# Nanobody variants against a Bacillaceae DUF2564 domain-containing protein

Target sequence: MIDDALHALHHAEKAVVDAQGNPGSGEFQRAFQKLQLAKEQIKKHQNDELDPEERHHLDLAAEQAIHLHETLESLEDQGPL

Starting nanobody, numbered sequentially: QVQLVESGGGLVQAGGSLRLSCVVSGSVFNVFAMGWYRQAPGKQRELVAAILSGGGKVYVDSVKGRFTISKDNAKKTVYLQMNSLKPEDTADYFCNLQNMRSINDDVWGQGTQVTVSS

Folding the sequences together gives this model.
Amino acid sequence: MIDDALHALHHAEKAVVDAQGNPGSGEFQRAFQKLQLAKEQIKKHQNDELDPEERHHLDLAAEQAIHLHETLESLEDQGPL
Amino acid sequence: QVQLVESGGGLVQAGGSLRLSCVVSGSVFNVFAMGWYRQAPGKQRELVAAILSGGGKVYVDSVKGRFTISKDNAKKTVYLQMNSLKPEDTADYFCNLQNMRSINDDVWGQGTQVTVSS
């Protein structure tokens, strides 16, 4: 079941939103850690026998994980200039 | 193609120090982050520390204040300085490179064993 991966990604999304609201706090590190957990759960299912709908949702989750990582990089780069 | 080669592991007494190195060879493109993960027998692999392309550093709570991640871009090397080592730090330590294109394009080293005796 890919539900664990989708759940982990949702938690990572929430953590990234929290980090956006609190730049320069421990929320950035927490968001990074949750995102790594989500990426690991998504990777666990890559070789599973998934129906087309599950495969599609897993592929979208993988793409979103990349976008969340890019968002975290952007928050770091927006530190004091 | 990209290869990661770890070194610096070994046997050390509790309270001791080790410095792990991860040398990157090959052409590297669109890197998000490089980091160190560890896996103890019977446990899942866990993040230890990461350094992002912008220079930001992340540490898990269990190693904060004891471990320091750094990089030397000229030598294409990422380091993990491990101080005040504890038996619970015993694990196989893996270097990882995360690519911006896909989560499936991560590169892993073969690992270097760290054993901390009491």

All structures and binding changes described here are computed predictions rather than experimental observations.

## Ala33Leu and Met100Arg

Ala33Leu in CDR1 and Met100Arg in CDR3 together rank higher than the starting nanobody. Ala33 only grazes target His69, whereas leucine rests against both His69 and target Phe32. Arginine replaces methionine's marginal contacts with a salt bridge to target Glu73. Either change could be responsible, and both enter the working design.

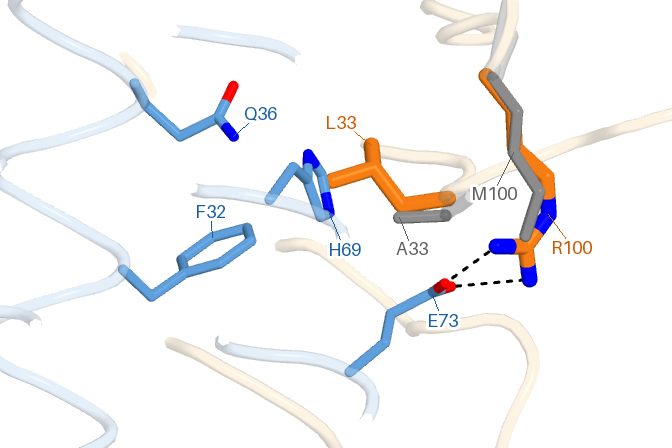
Ala33Leu and Met100Arg near target Phe32, His69 and Glu73, with old side chains gray, new ones orange and target residues blue. Throughout, dashed lines are the polar contacts of just the one model drawn; the discussion ignores those that don't recur across predictions.

## Asn99Leu

Asn99Leu in CDR3 leaves predicted affinity essentially unchanged. Both side chains merely brush target Ile66, so the added hydrophobicity apparently finds little use. The working design keeps Asn99.

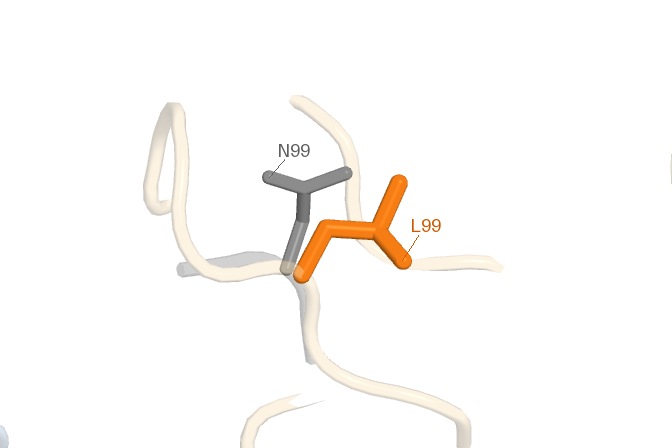
Asn99Leu, with no target residue close enough to draw.

## Leu33Lys

The calculation disfavors Leu33Lys. Leucine lies against target Phe32 and His69, and a charge may be poorly accommodated beside these rings. The lysine variant has no reliably predicted pose, however, so this explanation is tentative. Leu33 stays.

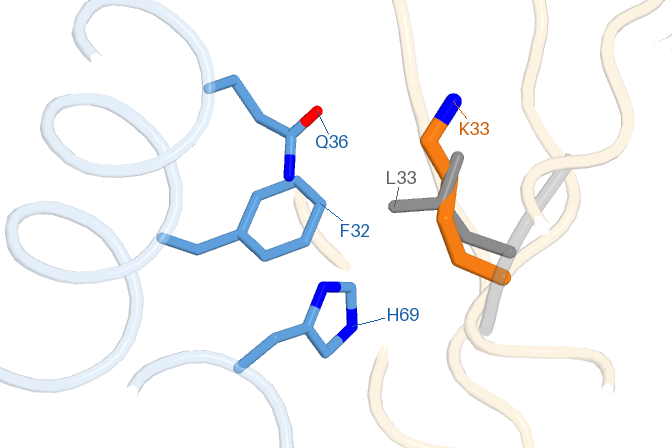
Leu33Lys with target Phe32, Gln36 and His69.

## Gly56Ser

Predicted affinity increases with Gly56Ser in CDR2. Serine preserves glycine's backbone hydrogen bond to target Glu76, adds a side-chain hydrogen bond to it, and fits against target Phe28. The backbone of binder Gly54 also engages Glu76. A small hydroxyl donor seems well matched to this carboxylate, and Ser56 is carried forward.

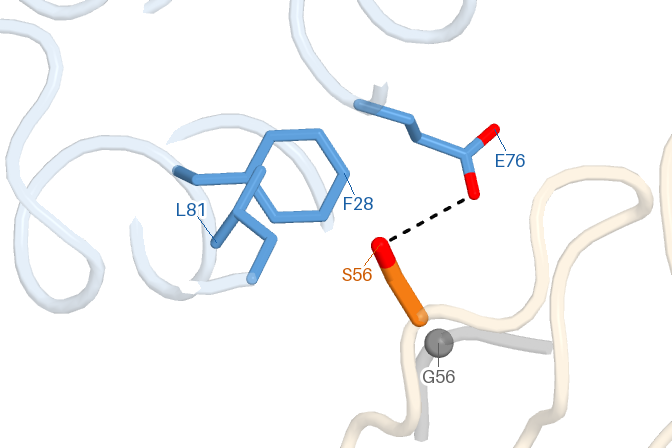
Gly56Ser with target Phe28, Glu76 and Leu81.

## Leu33Ile

Leu33Ile ranks lower than the working design. Isoleucine still meets target Phe32 but loses His69, while binder Phe32 and Ile103 both lose contact with target Ile66. Branching close to the backbone may disturb the neighboring packing, and the change is dropped.

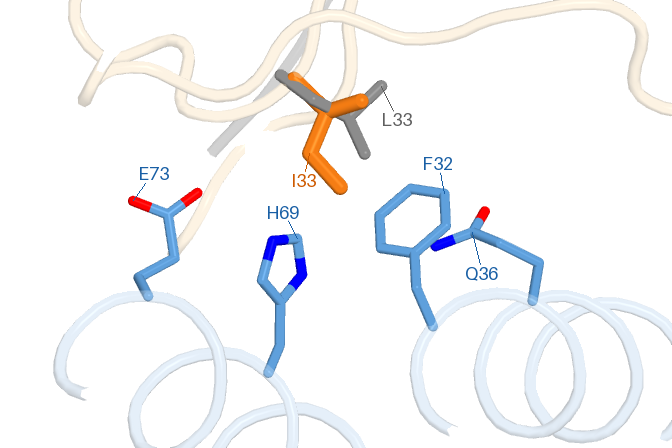
Leu33Ile with target Phe32, Gln36, His69 and Glu73.

## Leu33Ala and Lys57Thr

With Leu33Ala and the CDR2 change Lys57Thr, the nanobody is much more likely to bind, by the model. The restored alanine touches target Phe32 but not His69, and threonine keeps lysine's backbone hydrogen bond to target Gln29. Binder Phe32 trades target Ile66 and Glu70 for target Phe32 and Leu72, and binder Val58 reaches target Phe28.

Smaller side chains may let the surfaces settle together differently, although the contributions cannot be separated. Both changes join the working design.

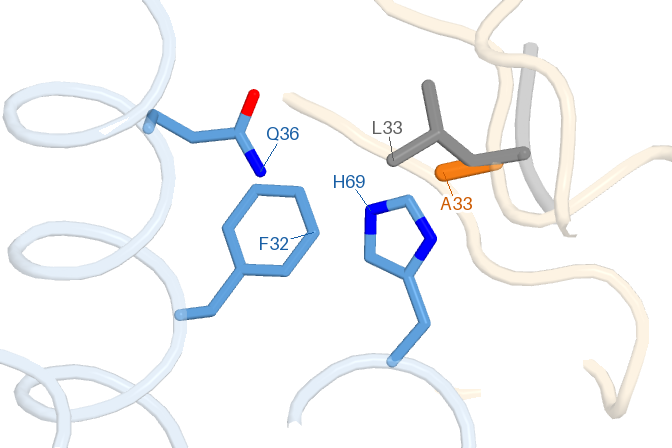
Leu33Ala with target Phe32, Gln36 and His69.

## Ser56Gly and Arg100Lys

Ser56Gly combined with Arg100Lys is strongly disfavored by the calculation. Glycine retains only the backbone hydrogen bond to target Glu76. Lysine maintains the salt bridge to target Glu73, but lacks arginine's packing against that residue and its backbone hydrogen bond to target His69. Undoing the favored serine probably contributes, so the cost of lysine alone is unknown. Neither change is kept.

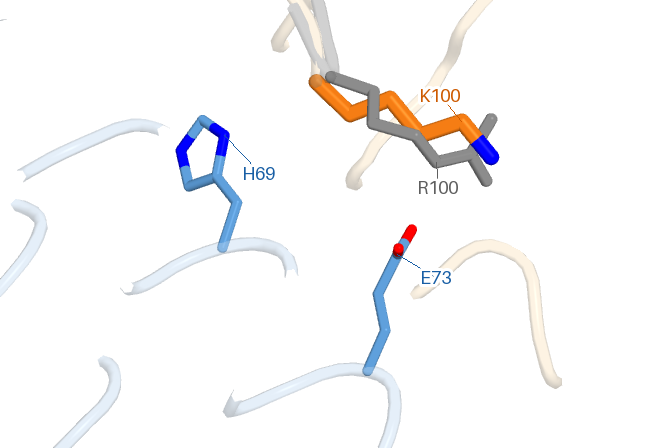
Arg100Lys with target His69 and Glu73.

## Ser53Thr and Gly54Asn

Predicted affinity falls sharply with Ser53Thr and Gly54Asn in CDR2. Ser53 lightly touches target Glu73 and Glu76, whereas threonine makes no persistent contact. Backbone hydrogen bonds to Glu76 disappear at binder positions 54, 55 and 56, as does that from binder Arg100 to target His69. Either larger residue could distort this turn, and both are discarded.

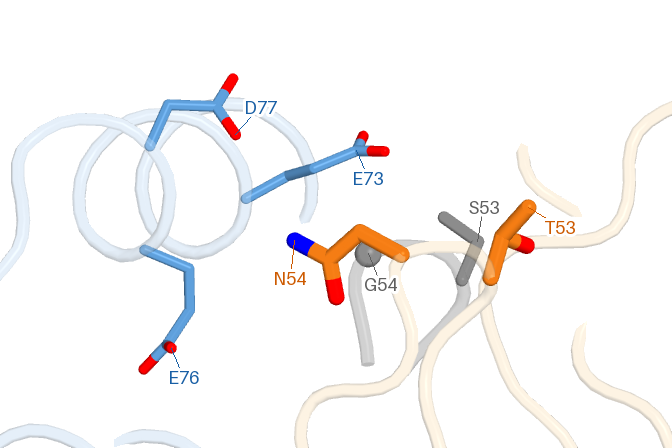
Ser53Thr and Gly54Asn with target Glu73, Glu76 and Asp77.

## Gly54Ser

Gly54Ser makes binding less likely, by the model. Serine hydrogen-bonds to target Glu76 through its side chain, but the backbone bonds from binder positions 54 and 55 are lost, along with binder Leu52's contact there. Glycine's conformational freedom probably helps the loop present its backbone to the carboxylate. Gly54 remains.

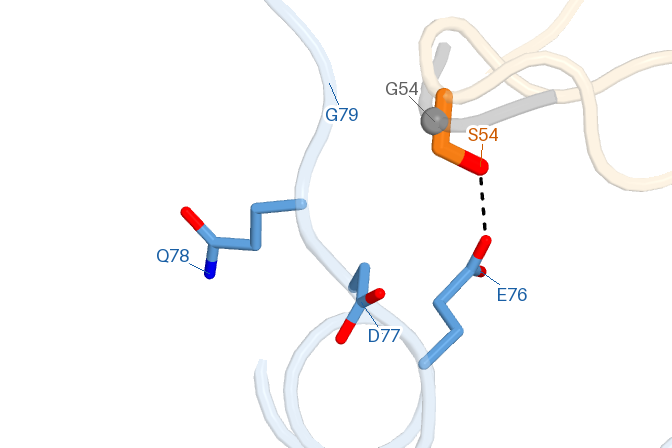
Gly54Ser with target Glu76, Asp77, Gln78 and Gly79.

## Phe32His

Phe32His in the binder's CDR1 ranks lower. Phenylalanine spans target Phe32, His69, Leu72 and Glu73, while histidine engages only His69, with which it forms a hydrogen bond. Binder Arg100 also loses its backbone bond to His69. The new polar contact apparently cannot replace broad nonpolar packing, so phenylalanine is retained.

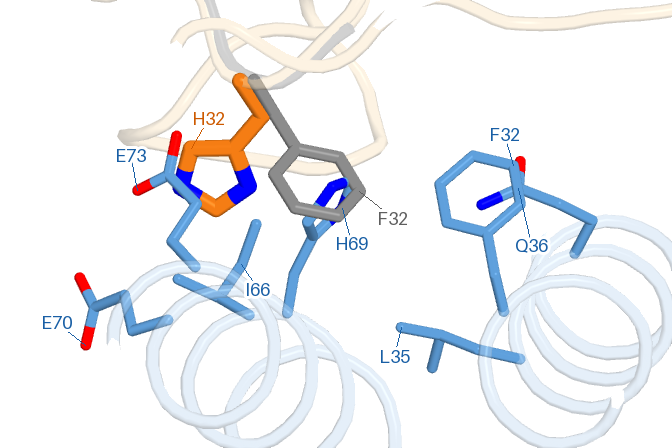
Binder Phe32His with target residues including Phe32, Ile66, His69 and Glu73.

## Ser56Arg

Ser56Arg decreases predicted affinity. Arginine preserves the packing against target Phe28 and Glu76 and the backbone bond to Glu76, but forms no salt bridge to replace the hydroxyl's hydrogen bond. Binder Thr57 also loses its bond to target Gln29. A short donor seems to fit better than a long cation, and Ser56 stays.

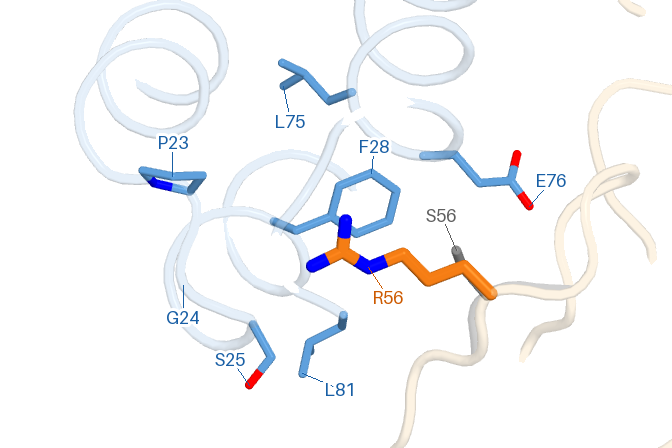
Ser56Arg with target residues including Phe28, Leu75 and Glu76.

## Ile103Asp

The calculation disfavors Ile103Asp in CDR3. Isoleucine nestles among target Lys39, Ile42, Lys43, Ala62 and Ile66, whereas aspartate scarcely reaches Ile66. The pose shifts, and binder Gly55 and Ser56 lose their backbone bonds to target Glu76. Despite its lysines, this patch appears to prefer nonpolar packing, and Ile103 is kept.

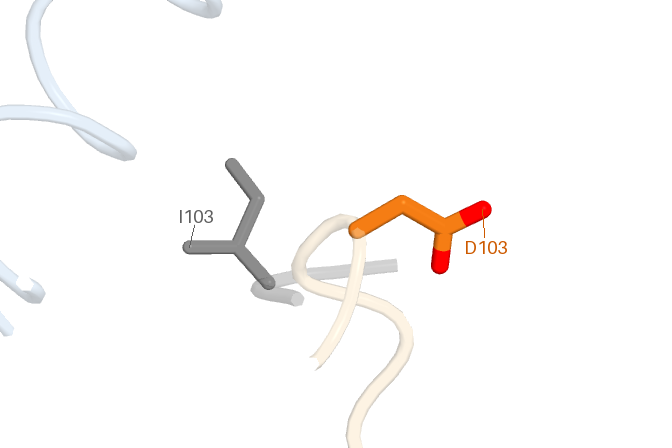
Ile103Asp, with the old binder laid onto the new pose and no target residue close enough to draw.

## Gln98Glu

Gln98Glu in CDR3 ranks about level with the working design. Glutamate keeps the hydrogen bond to target Gln36 and turns the one to target Lys39 into a salt bridge. Binder Asp106 loses its own salt bridge to Lys39, so the exchange may simply cancel out. Gln98 remains.

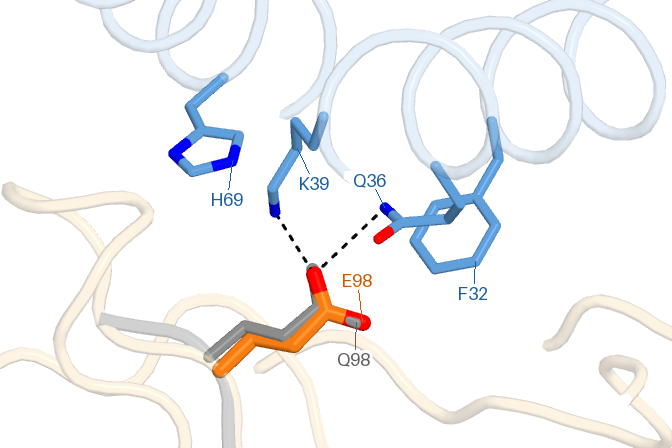
Gln98Glu with target Phe32, Gln36, Lys39 and His69.

## Asn99Leu with Ala33, Ser56 and Thr57

In the present background, Asn99Leu is favored by the calculation. Asparagine only skims target His69, whereas the backbone of Leu99 hydrogen-bonds to it. Binder Asn104 gains contact with target Gln46, although binder Ile103 loses target Lys43 and binder Asp106 loses its bridge to target Lys39.

Leucine may act through loop conformation, since its side chain gains no packing against the target. Its earlier neutral result suggests that the effect depends on the surrounding sequence. Leu99 enters the working design.

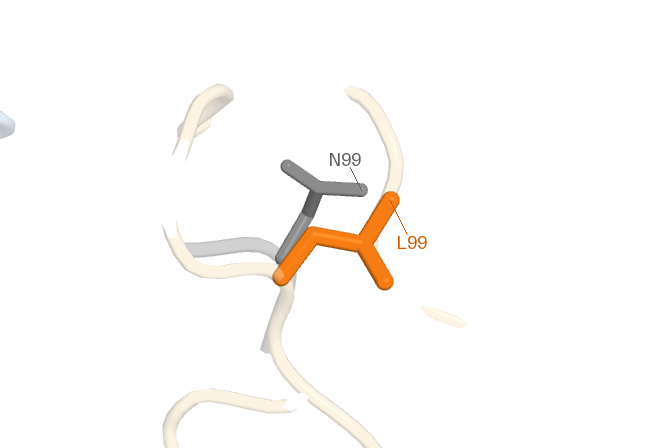
Asn99Leu, with no target residue near enough to be shown.

## Ile103Trp

Ile103Trp ranks far lower. Tryptophan stays against target Lys39, adding a backbone hydrogen bond, but exchanges target Ile42 and Ala62 for Ala65, Ile66 and His69. In CDR2, binder Leu52, Ser53 and Gly55 lose contacts with target Phe32, Glu73 and Glu76, respectively. The bulky ring probably unseats the rest of the interface, and the change is rejected.

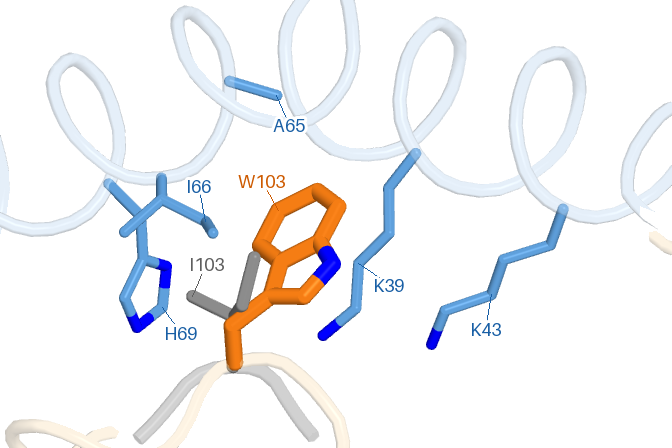
Ile103Trp with target Lys39, Lys43, Ala65, Ile66 and His69, the old binder laid onto the new pose.

## Leu52Val

A large decrease in predicted affinity follows Leu52Val in CDR2. Valine touches the same target residues as leucine (Phe28, Phe32 and Glu76), so its own contacts do not explain the result. Nearby, binder Ser53, Ser56 and Val58 lose contacts with target Glu73, Glu76 and Phe28, respectively, while CDR3 gains polar contacts. The shorter, branched side chain may support CDR2 less well. Leu52 stays.

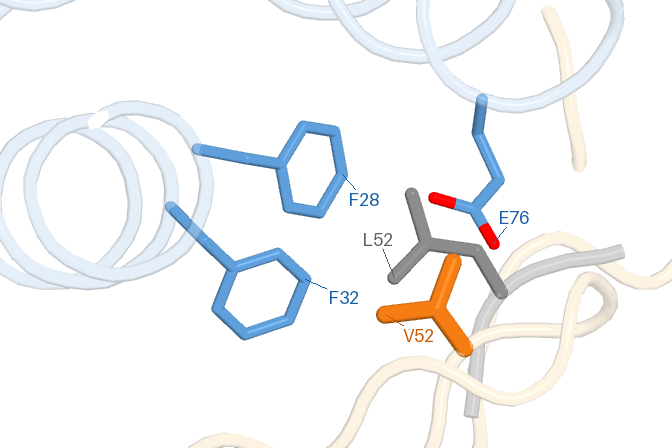
Leu52Val with target Phe28, Phe32 and Glu76.

## Phe32Met and Gly55Gln

Together, binder changes Phe32Met and Gly55Gln have little effect on predicted affinity. Methionine keeps target His69 and exchanges target Phe32 and Glu73 for Ile66, while glutamine preserves glycine's backbone bond to target Glu76. Binder Arg100 gains a salt bridge to target Glu70 but loses its backbone bond to His69. Gains and losses may balance, and neither change is adopted.

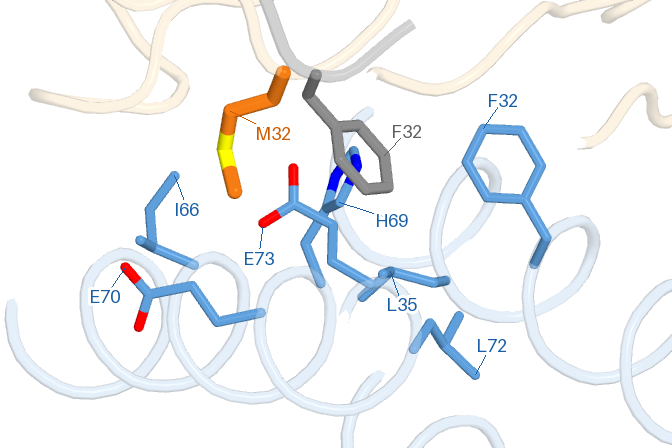
Binder Phe32Met with target residues including Phe32, Ile66, His69 and Glu73.

## Final design and target preferences

The best design carries Gly56Ser, Lys57Thr, Asn99Leu and Met100Arg. It ranks far higher than the starting nanobody, and its interface is predicted with confidence.

Final sequence: QVQLVESGGGLVQAGGSLRLSCVVSGSVFNVFAMGWYRQAPGKQRELVAAILSGGSTVYVDSVKGRFTISKDNAKKTVYLQMNSLKPEDTADYFCNLQLRRSINDDVWGQGTQVTVSS

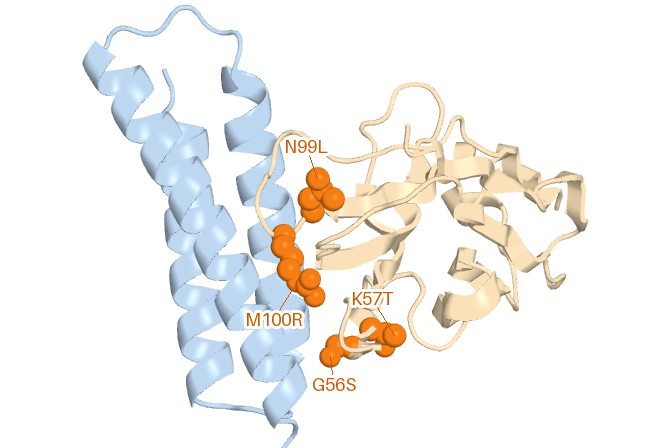
The final complex, with the target pale blue, the binder pale orange and side chains that differ from the start as orange spheres.

The predictions favor nonpolar coverage of the helical surface around target Phe28 and Phe32, supplied by binder Phe32, Ala33, Leu47, Ala50, Leu52 and Val58. Shape matters here: leucine outranks valine at 52, and the best design has a small residue at 33. At binder position 103, a medium-sized aliphatic side chain suits the patch formed by target Lys39, Ile42 and Ala62.

Among polar contacts, the model favors a CDR2 turn with Gly54 and Ser56 that offers backbone and hydroxyl donors to target Glu76. Binder Arg100 and Ser53 engage target Glu73, and the backbone at Leu99 and Arg100 meets target His69. Either glutamine or glutamate at 98 serves target Gln36 and Lys39. Arg100 and Thr57 belong to favored variants, but neither is tested alone.

The calculations argue against lysine or isoleucine at binder position 33, histidine at 32, a side chain at 54, arginine at 56, and aspartate or tryptophan at 103. A new local contact tends to bring no predicted benefit when it comes at the expense of the CDR2 hydrogen bonds to target Glu76.